The binder covers a surface of a Trichoderma carbohydrate esterase family 16 protein made up of an exposed strand, the loops at either end of it and neighboring helices.

Target sequence: MPTWLAESHLASAHSPHEKFYTGSADDTLYAMWIGVNDIGKKNIFIDSQTPGTSLTTFTDCVFTTFDRIYKNGGRKFVLMNVPPLELHPIYATPENKGVPPGTPDWPNKPSNLTEVSFKMYEYTTAVNEIFKFQVPFQQHVAKRYPGAKWAIYDVNSLFKDIHRNPQKYLNGTTPLDVLDFIHHCEAGAANLAQNFMDVINGESKFATYW

Starting minibinder, 67 residues: SDSFIEAILIRIYRNDDGDFVVEFRVSGDSENVPFFFSGFFPESLPPLFDFLASLFFRFLKDRRRRR

Computed backbone of the complex, before any changes:
């Protein structure tokens, strides 16, 4: 790695094999999972949000929440990012088993399901990219949280890996549709929990640390 | 604004007796909902997996039924 990149405040500072959460008396961990409903079909996605609200004011509120956790003594943070909602039946293409327009939950859903799915892909990608760069910026450039340590738990990539490799994560006979992927509550919950444990142990391939 | 439509917050710490304590809340208001107490985990983080799996299962199940 070039010296200038290793000295970048955007580079991960975590050493391999080091536990993220130590379990010591002074080591309280705070994790937050957020964004699904805030960017979704009853809010920003259909422009029904409070005026002045956008993807960036939403992400600003995430860091305002961590400001309050920090003020109350929090020093170990896990931010769980937005899952791939473009694969959720509400937003998916027909090829990914997306629900057609006109359901009671979304009566005036747009008919171009490819455009619906791409828009949600853009929103989830934009929010997750903001998290990816804002965490190291706020921590190491702005020095907003002196002494704090961060993990981003990349739930988005985990669920994409499950979607693309169901035999690795599911019982190998489970159908490969989006309803099973996101709505397979037992298998999804178990994988999310196992990788959460791996994140706090410093061992997850779906984590980045600062 | 510090209000969200939905957030899951999890807090993990060791109490004065040396037990792991896991608390959570689900709220659109980051300050006004108390943490739910979840349990003590006196020995190790392996019992934490079963708690987390149960928490995430309930959360995913609720979203499926509402969707």
């Amino acid at each position: 790695m070039p010296t200038w990149l290793a000295e970048s405040h955007l580079a991960s500072a975590h050493s391999p094999h080091e536990k993220f959460y130590t379990g010591s008396a002074d080591d309280t961990l705070y994790a937050m999972w957020i964004g699904v409903n805030d960017i979704g079909k009853k809010n920003i996605f259909i422009d029904s949000q409070t005026p002045g609200t956008s993807l960036t004011t939403f992400t600003d509120c995430v860091f305002t929440t961590f400001d309050r956790i920090y003020k109350n003594g929090g020093r170990k943070f896990v931010l769980m990012n937005v899952p791939p909602l473009e694969l959720h039946p509400i937003y998916a293409t027909p090829e990914n088993k997306g629900v057609p327009p006109g359901t009671p939950d979304w009566p005036n859903k747009p008919s171009n399901l490819t455009e619906v799915s791409f828009k949600m892909y853009e929103y989830t990608t934009a929010v997750n990219e903001i998290f990816k760069f804002q965490v190291p910026f706020q921590q190491h450039v702005a020095k907003r949280y002196p002494g704090a340590k961060w993990a981003i738990y990349d739930v988005n990539s985990l669920f994409k890996d499950i979607h693309r490799n169901p035999q690795k994560y599911l019982n190998g006979t489970t159908p490969l549709d989006v309803l099973d992927f996101i709505h397979h509550c037992e298998a999804g919950a178990a994988n999310l929990a196992q990788n959460f444990m791996d994140v706090i142990n410093g061992e997850s391939k779906f984590a980045t640390y600062w | 604004s510090d209000s969200f439509i939905e957030a899951i917050l999890i807090r993990i710490y060791r109490n004065d007796d040396g037990d792991f304590v896991v608390e959570f809340r689900v709220s659109g208001d980051s300050e006004n909902v108390p943490f739910f107490f979840s349990g003590f985990f006196p020995e190790s983080l392996p019992p934490l997996f079963d708690f987390l799996a149960s928490l995430f299962f309930r959360f995913l199940k609720d979203r499926r039924r509402r969707r």

In the starting model, the binder's first strand pairs with target L29 to W33, its helix lies along target C185 to M197, and its N-terminal loop reaches target D38 and R68. All structures and effects on binding here come from prediction, not measurement. Mutations refer to the binder, and each mutant is compared with the parent, the best design so far.

## Mutant 1: E31R

Binder E31, in a loop, has no stable target contact. E31R is predicted to leave binding essentially unchanged, and the parent stays. The arginine reaches target R68, but pairing like charges probably offers little.

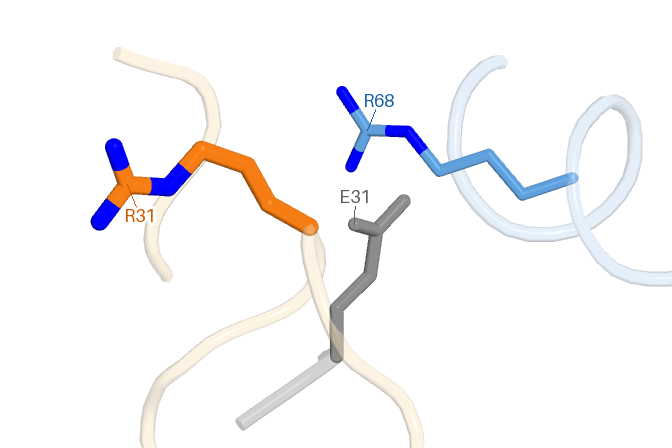
E31R near target R68, with the old side chain gray, the new one orange and target residues blue. Throughout, dashed lines are the polar contacts of just the one model drawn; a bond that most other predictions lack is treated as absent in the text.

## Mutant 2: F49I

F49, in the binder helix, rests against target A190, A193 and Q194. F49I is predicted to improve binding and is carried forward. Isoleucine trades target A190 for M197, while binder L45 gains target Y21 and binder L52 and F56 lose some contacts. The smaller side chain may let the helices fit together better.

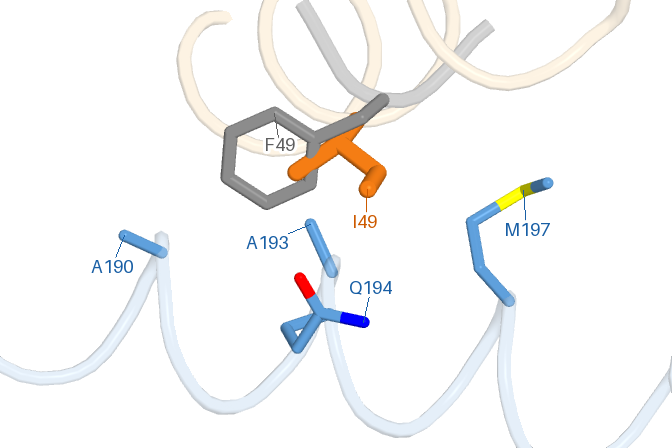
F49I with target A190, A193, Q194 and M197.

## Mutant 3: F20Y + R64E

Binder F20, on the second strand, touches target Y21 and G23, and loop residue R64 touches target I182. The pair is computed to be unfavorable. Tyrosine loses target G23, and glutamate hydrogen-bonds to target H88. The binder repositions, and its F4 loses target D38, C61 and V62. This mutant alone cannot assign the blame.

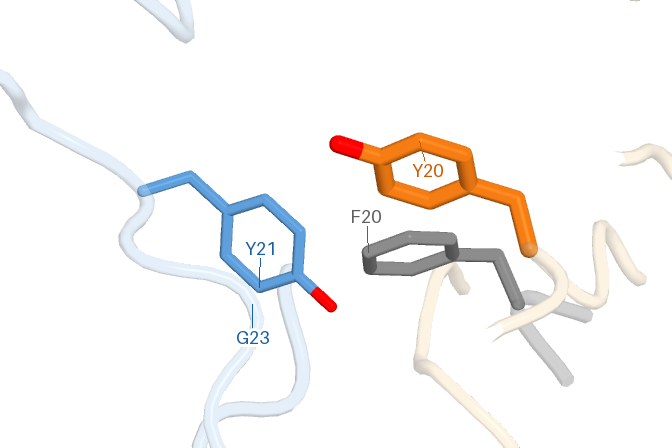
F20Y with target Y21 and G23.

## Mutant 4: L52I

L52, in the binder helix, contacts target F196. Changing it to isoleucine is predicted to impair binding. The new residue keeps target F196 and adds A193, so the contacts do not explain the result. A β-branched side chain may suit this particular helical site poorly.

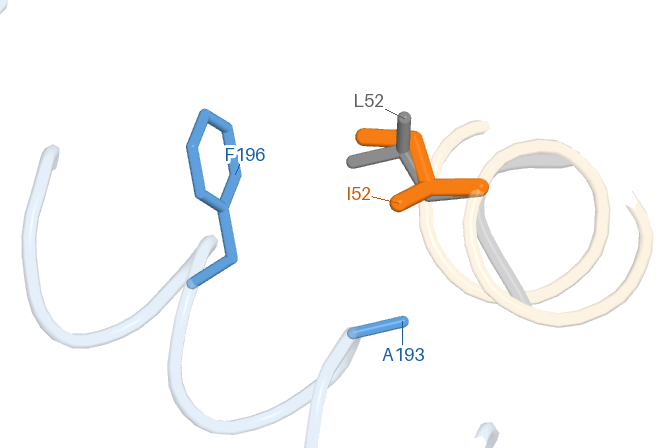
L52I with target A193 and F196.

## Mutant 5: E6T + R67L

Binder loop residue E6 hydrogen-bonds to target N37, and the terminal R67 touches target D105. Together the mutations are computed to be neutral, and neither is kept. Threonine retains the hydrogen bond and leucine meets target H88 and I90, but binder F4 and I5 both lose their hold on target D38. Gains and losses may cancel.

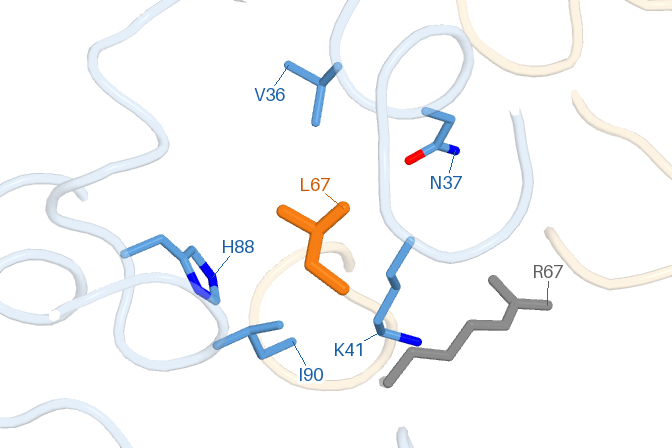
R67L with target V36, N37, K41, H88 and I90.

## Mutant 6: S1T + I10V

Binder S1 only grazes target T64, while I10 pairs its backbone with target A31 and its side chain with F196. This combination is predicted to impair binding. Threonine finds no lasting contact, and valine keeps the strand pairing but loses target F196 as the binder moves. The shortened hydrophobic side chain is a plausible, unisolated cause.

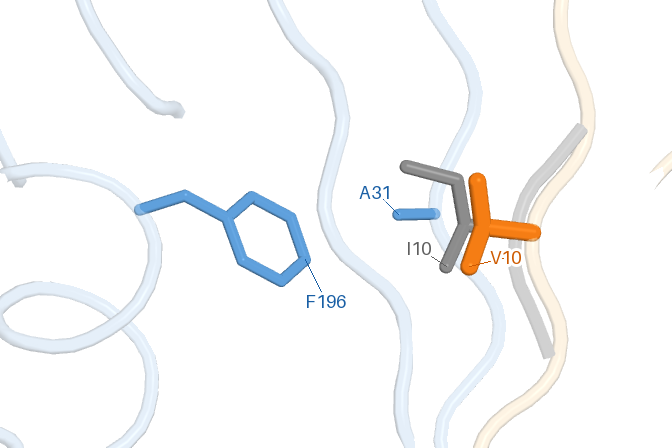
I10V with target A31 and F196.

## Mutant 7: R64E

Binder R64, which touches target I182, now changes alone. The charge reversal is computed to be unfavorable. Glutamate keeps target I182 and adds H88, while binder L45 loses target Y21. A negative charge near target E186 may be the problem, both here and in mutant 3.

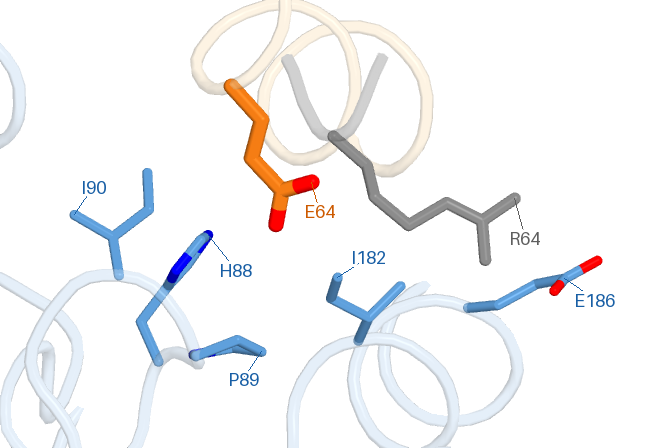
R64E with target H88, P89, I90, I182 and E186.

## Mutant 8: F20Y

Binder F20, against target Y21 and G23, also changes alone. The model predicts that F20Y impairs binding. Tyrosine again loses target G23, suggesting that its hydroxyl is poorly accommodated. Each mutation of mutant 3 thus carries its own predicted cost.

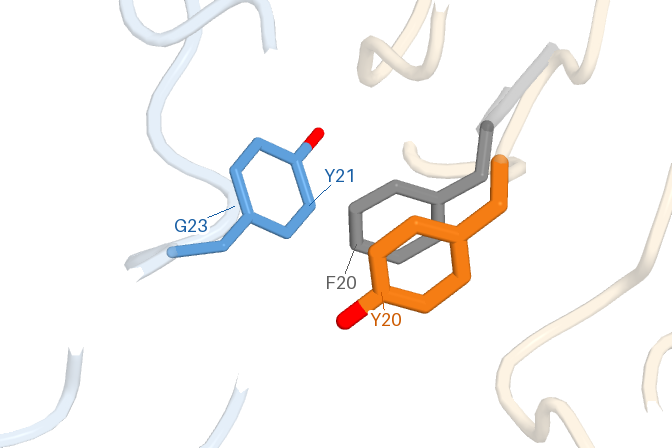
F20Y with target Y21 and G23.

## Mutant 9: A7M + R67L

A7, on the binder's first strand, touches target I34, and binder R67 touches target D105. The pair is computed to be favorable, and this mutant becomes the parent. Methionine spans target M32 and I34. Leucine contacts target V36 and H88, and its backbone hydrogen-bonds to target Y91. Added hydrophobic contact probably helps, but neither mutation is tested alone, so neither can take the credit.

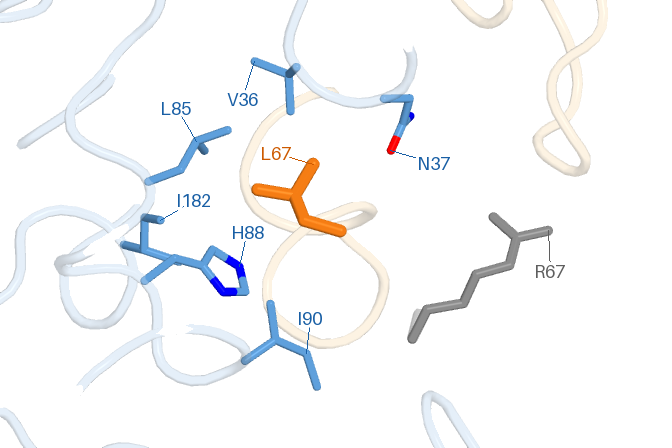
R67L with target V36, N37, L85, H88, I90 and I182.

## Mutant 10: D2Y + R11L

Binder D2 forms a salt bridge with target R68, and strand residue R11 lies across target T28 and Y30. Replacing both is predicted to impair binding. Tyrosine hydrogen-bonds to target D38 and N43 and touches T53, T57, F58 and C61, while leucine keeps only target Y30. The new contacts apparently fail to offset losses that include the salt bridge and target T28.

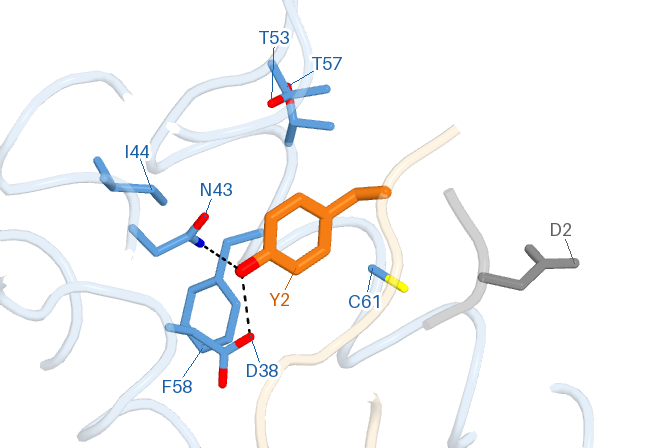
D2Y with target D38, N43, I44, T53, T57, F58 and C61.

## Mutant 11: R11K

R11K keeps the positive charge of the binder residue that covers target T28 and Y30. It is computed to be strongly unfavorable. Lysine touches the same residues, so local contacts do not explain the size of the effect. Farther away, binder D2 loses its salt bridge and binder F4 loses target I34 and D38. Arginine's flat guanidinium group, which both lysine and leucine lack, may help seat the strand.

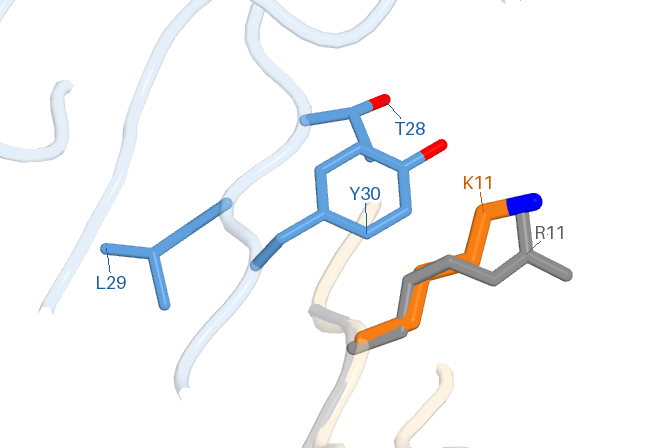
R11K with target T28, L29 and Y30.

## Mutant 12: F20M + P46A

Binder F20 contacts target Y21 and G23, and helix residue P46 brushes target M197. No clear change in binding is predicted, so the parent stands. Alanine makes no persistent contact. Methionine, unlike tyrosine, keeps both target Y21 and G23, hinting that a nonpolar side chain matters more here than a ring.

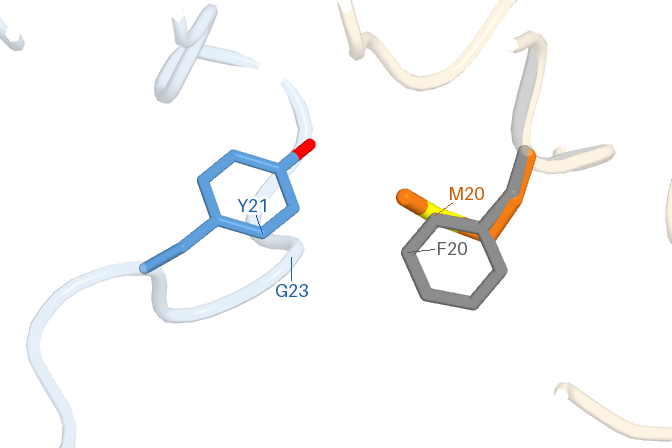
F20M with target Y21 and G23.

## Mutant 13: I8M

Binder I8 meets target W33 through both backbone hydrogen bonding and its side chain. I8M is predicted to impair binding. Methionine keeps these contacts and reaches target M80, but binder F56 loses target W33. The longer side chain may crowd F56, and it also lacks the β-branching that favors strands.

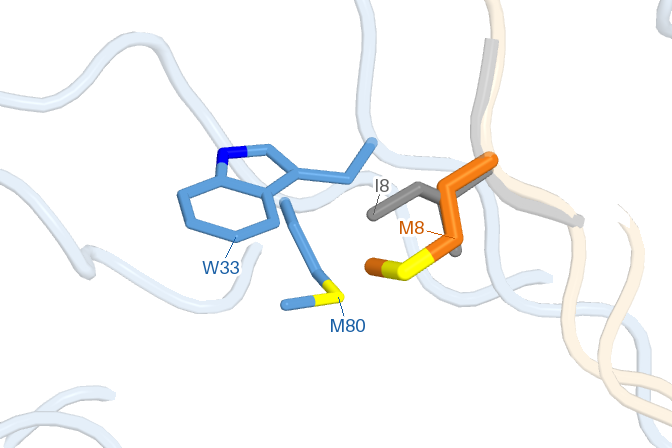
I8M with target W33 and M80.

## Mutant 14: L48Q

L48, in the binder helix, lies against target M197. Glutamine here is computed to be unfavorable. It makes no stable target contact, probably because a polar amide is a poor partner for methionine.

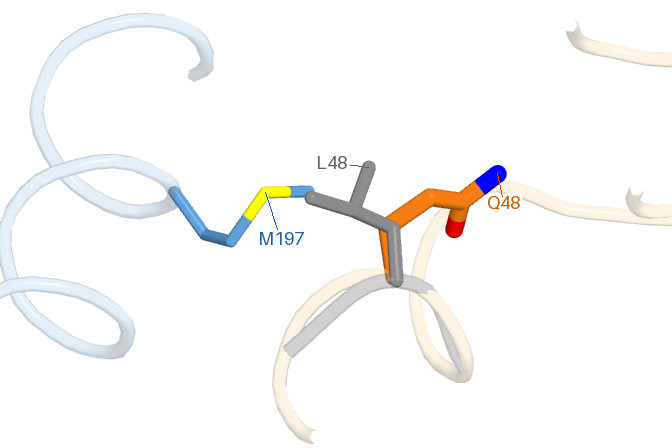
L48Q with target M197.

## Mutant 15: F56Y

F56 projects from the binder helix among target W33, M80, A189, L192 and A193. Adding a hydroxyl is predicted to impair binding. Tyrosine touches only target W33 and V36, and the binder settles differently, with its L48 losing target M197. This nonpolar pocket probably cannot accommodate the hydroxyl.

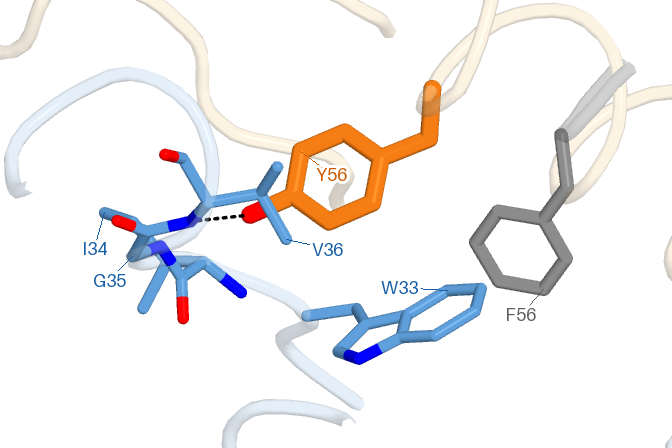
F56Y with target W33, I34, G35 and V36.

## Mutant 16: I5M

I5, in the binder's N-terminal loop, contacts target N37 and D38 and makes a backbone hydrogen bond to D38. I5M is predicted to improve binding and joins the parent. Methionine preserves these interactions and extends to target N43, while binder L45 and P46 gain target M197. A flexible, unbranched side chain may follow this target loop more closely.

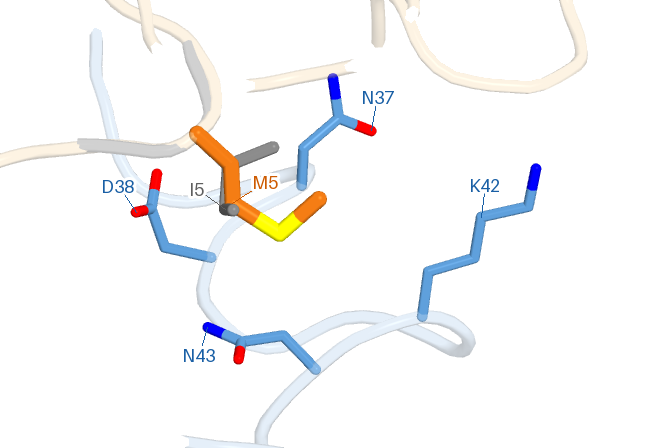
I5M with target N37, D38, K42 and N43.

## Mutant 17: E6K + Y13H

Binder E6 hydrogen-bonds to target N37 and, through the backbone, to D38, while strand residue Y13 touches target T28. The combination is computed to be strongly unfavorable. Histidine keeps target T28, and lysine touches target N37 without the hydrogen bonds. Binder F4 loses target I34, F58 and V62 as binder M5 moves into that area. Disruption of this loop is a likely cause, though Y13H may contribute.

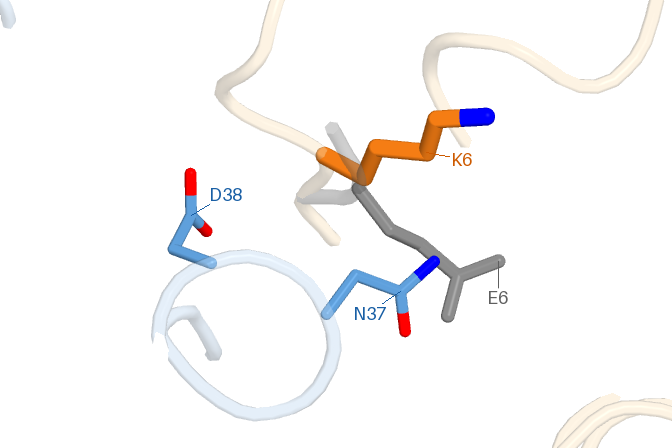
E6K with target N37 and D38.

## What the predictions favor

The best design is mutant 16, which carries I5M + A7M + F49I + R67L. It is predicted to bind far better than the starting design, with a confidently modelled interface.

Final sequence: SDSFMEMILIRIYRNDDGDFVVEFRVSGDSENVPFFFSGFFPESLPPLIDFLASLFFRFLKDRRRRL

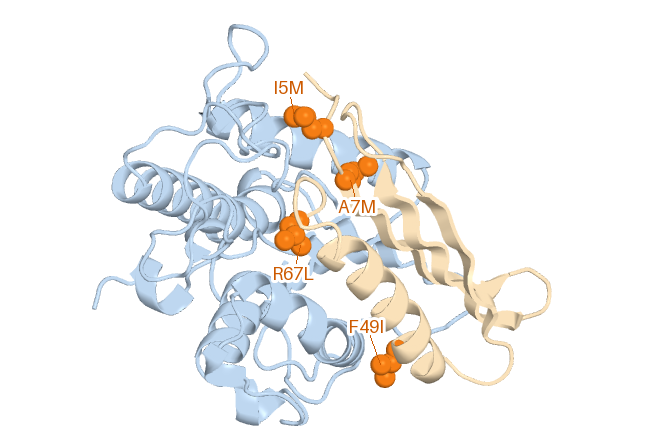
The final complex, with the target pale blue, the binder pale orange and side chains that differ from the start as orange spheres.

The predictions favor a binder strand whose backbone pairs with target L29, A31 and W33 through binder I12, I10 and I8. Isoleucine is preferred to methionine at binder position 8 and probably to valine at 10. Arginine is preferred at 11, over target T28 and Y30.

The binder helix needs nonpolar side chains of the right shape: leucine at 48 and 52 and isoleucine at 49 against target A193 to M197, and phenylalanine at 56 beside target W33 and M80. Binder position 20 also favors a nonpolar residue, over target Y21 and G23.

In the N-terminal loop, the favored arrangement has binder D2 paired with target R68, binder F4 against target I34, F58 and V62, methionine at 5, and a hydrogen bond from position 6 to target N37. Methionine at binder position 7 and leucine at 67 are favored as a pair.

The changes to avoid are tyrosine at binder positions 20 and 56, glutamine at 48, glutamate at 64 and lysine at 11. Extra contacts alone are an unreliable guide, since several mutants gain them and are still predicted to bind less well.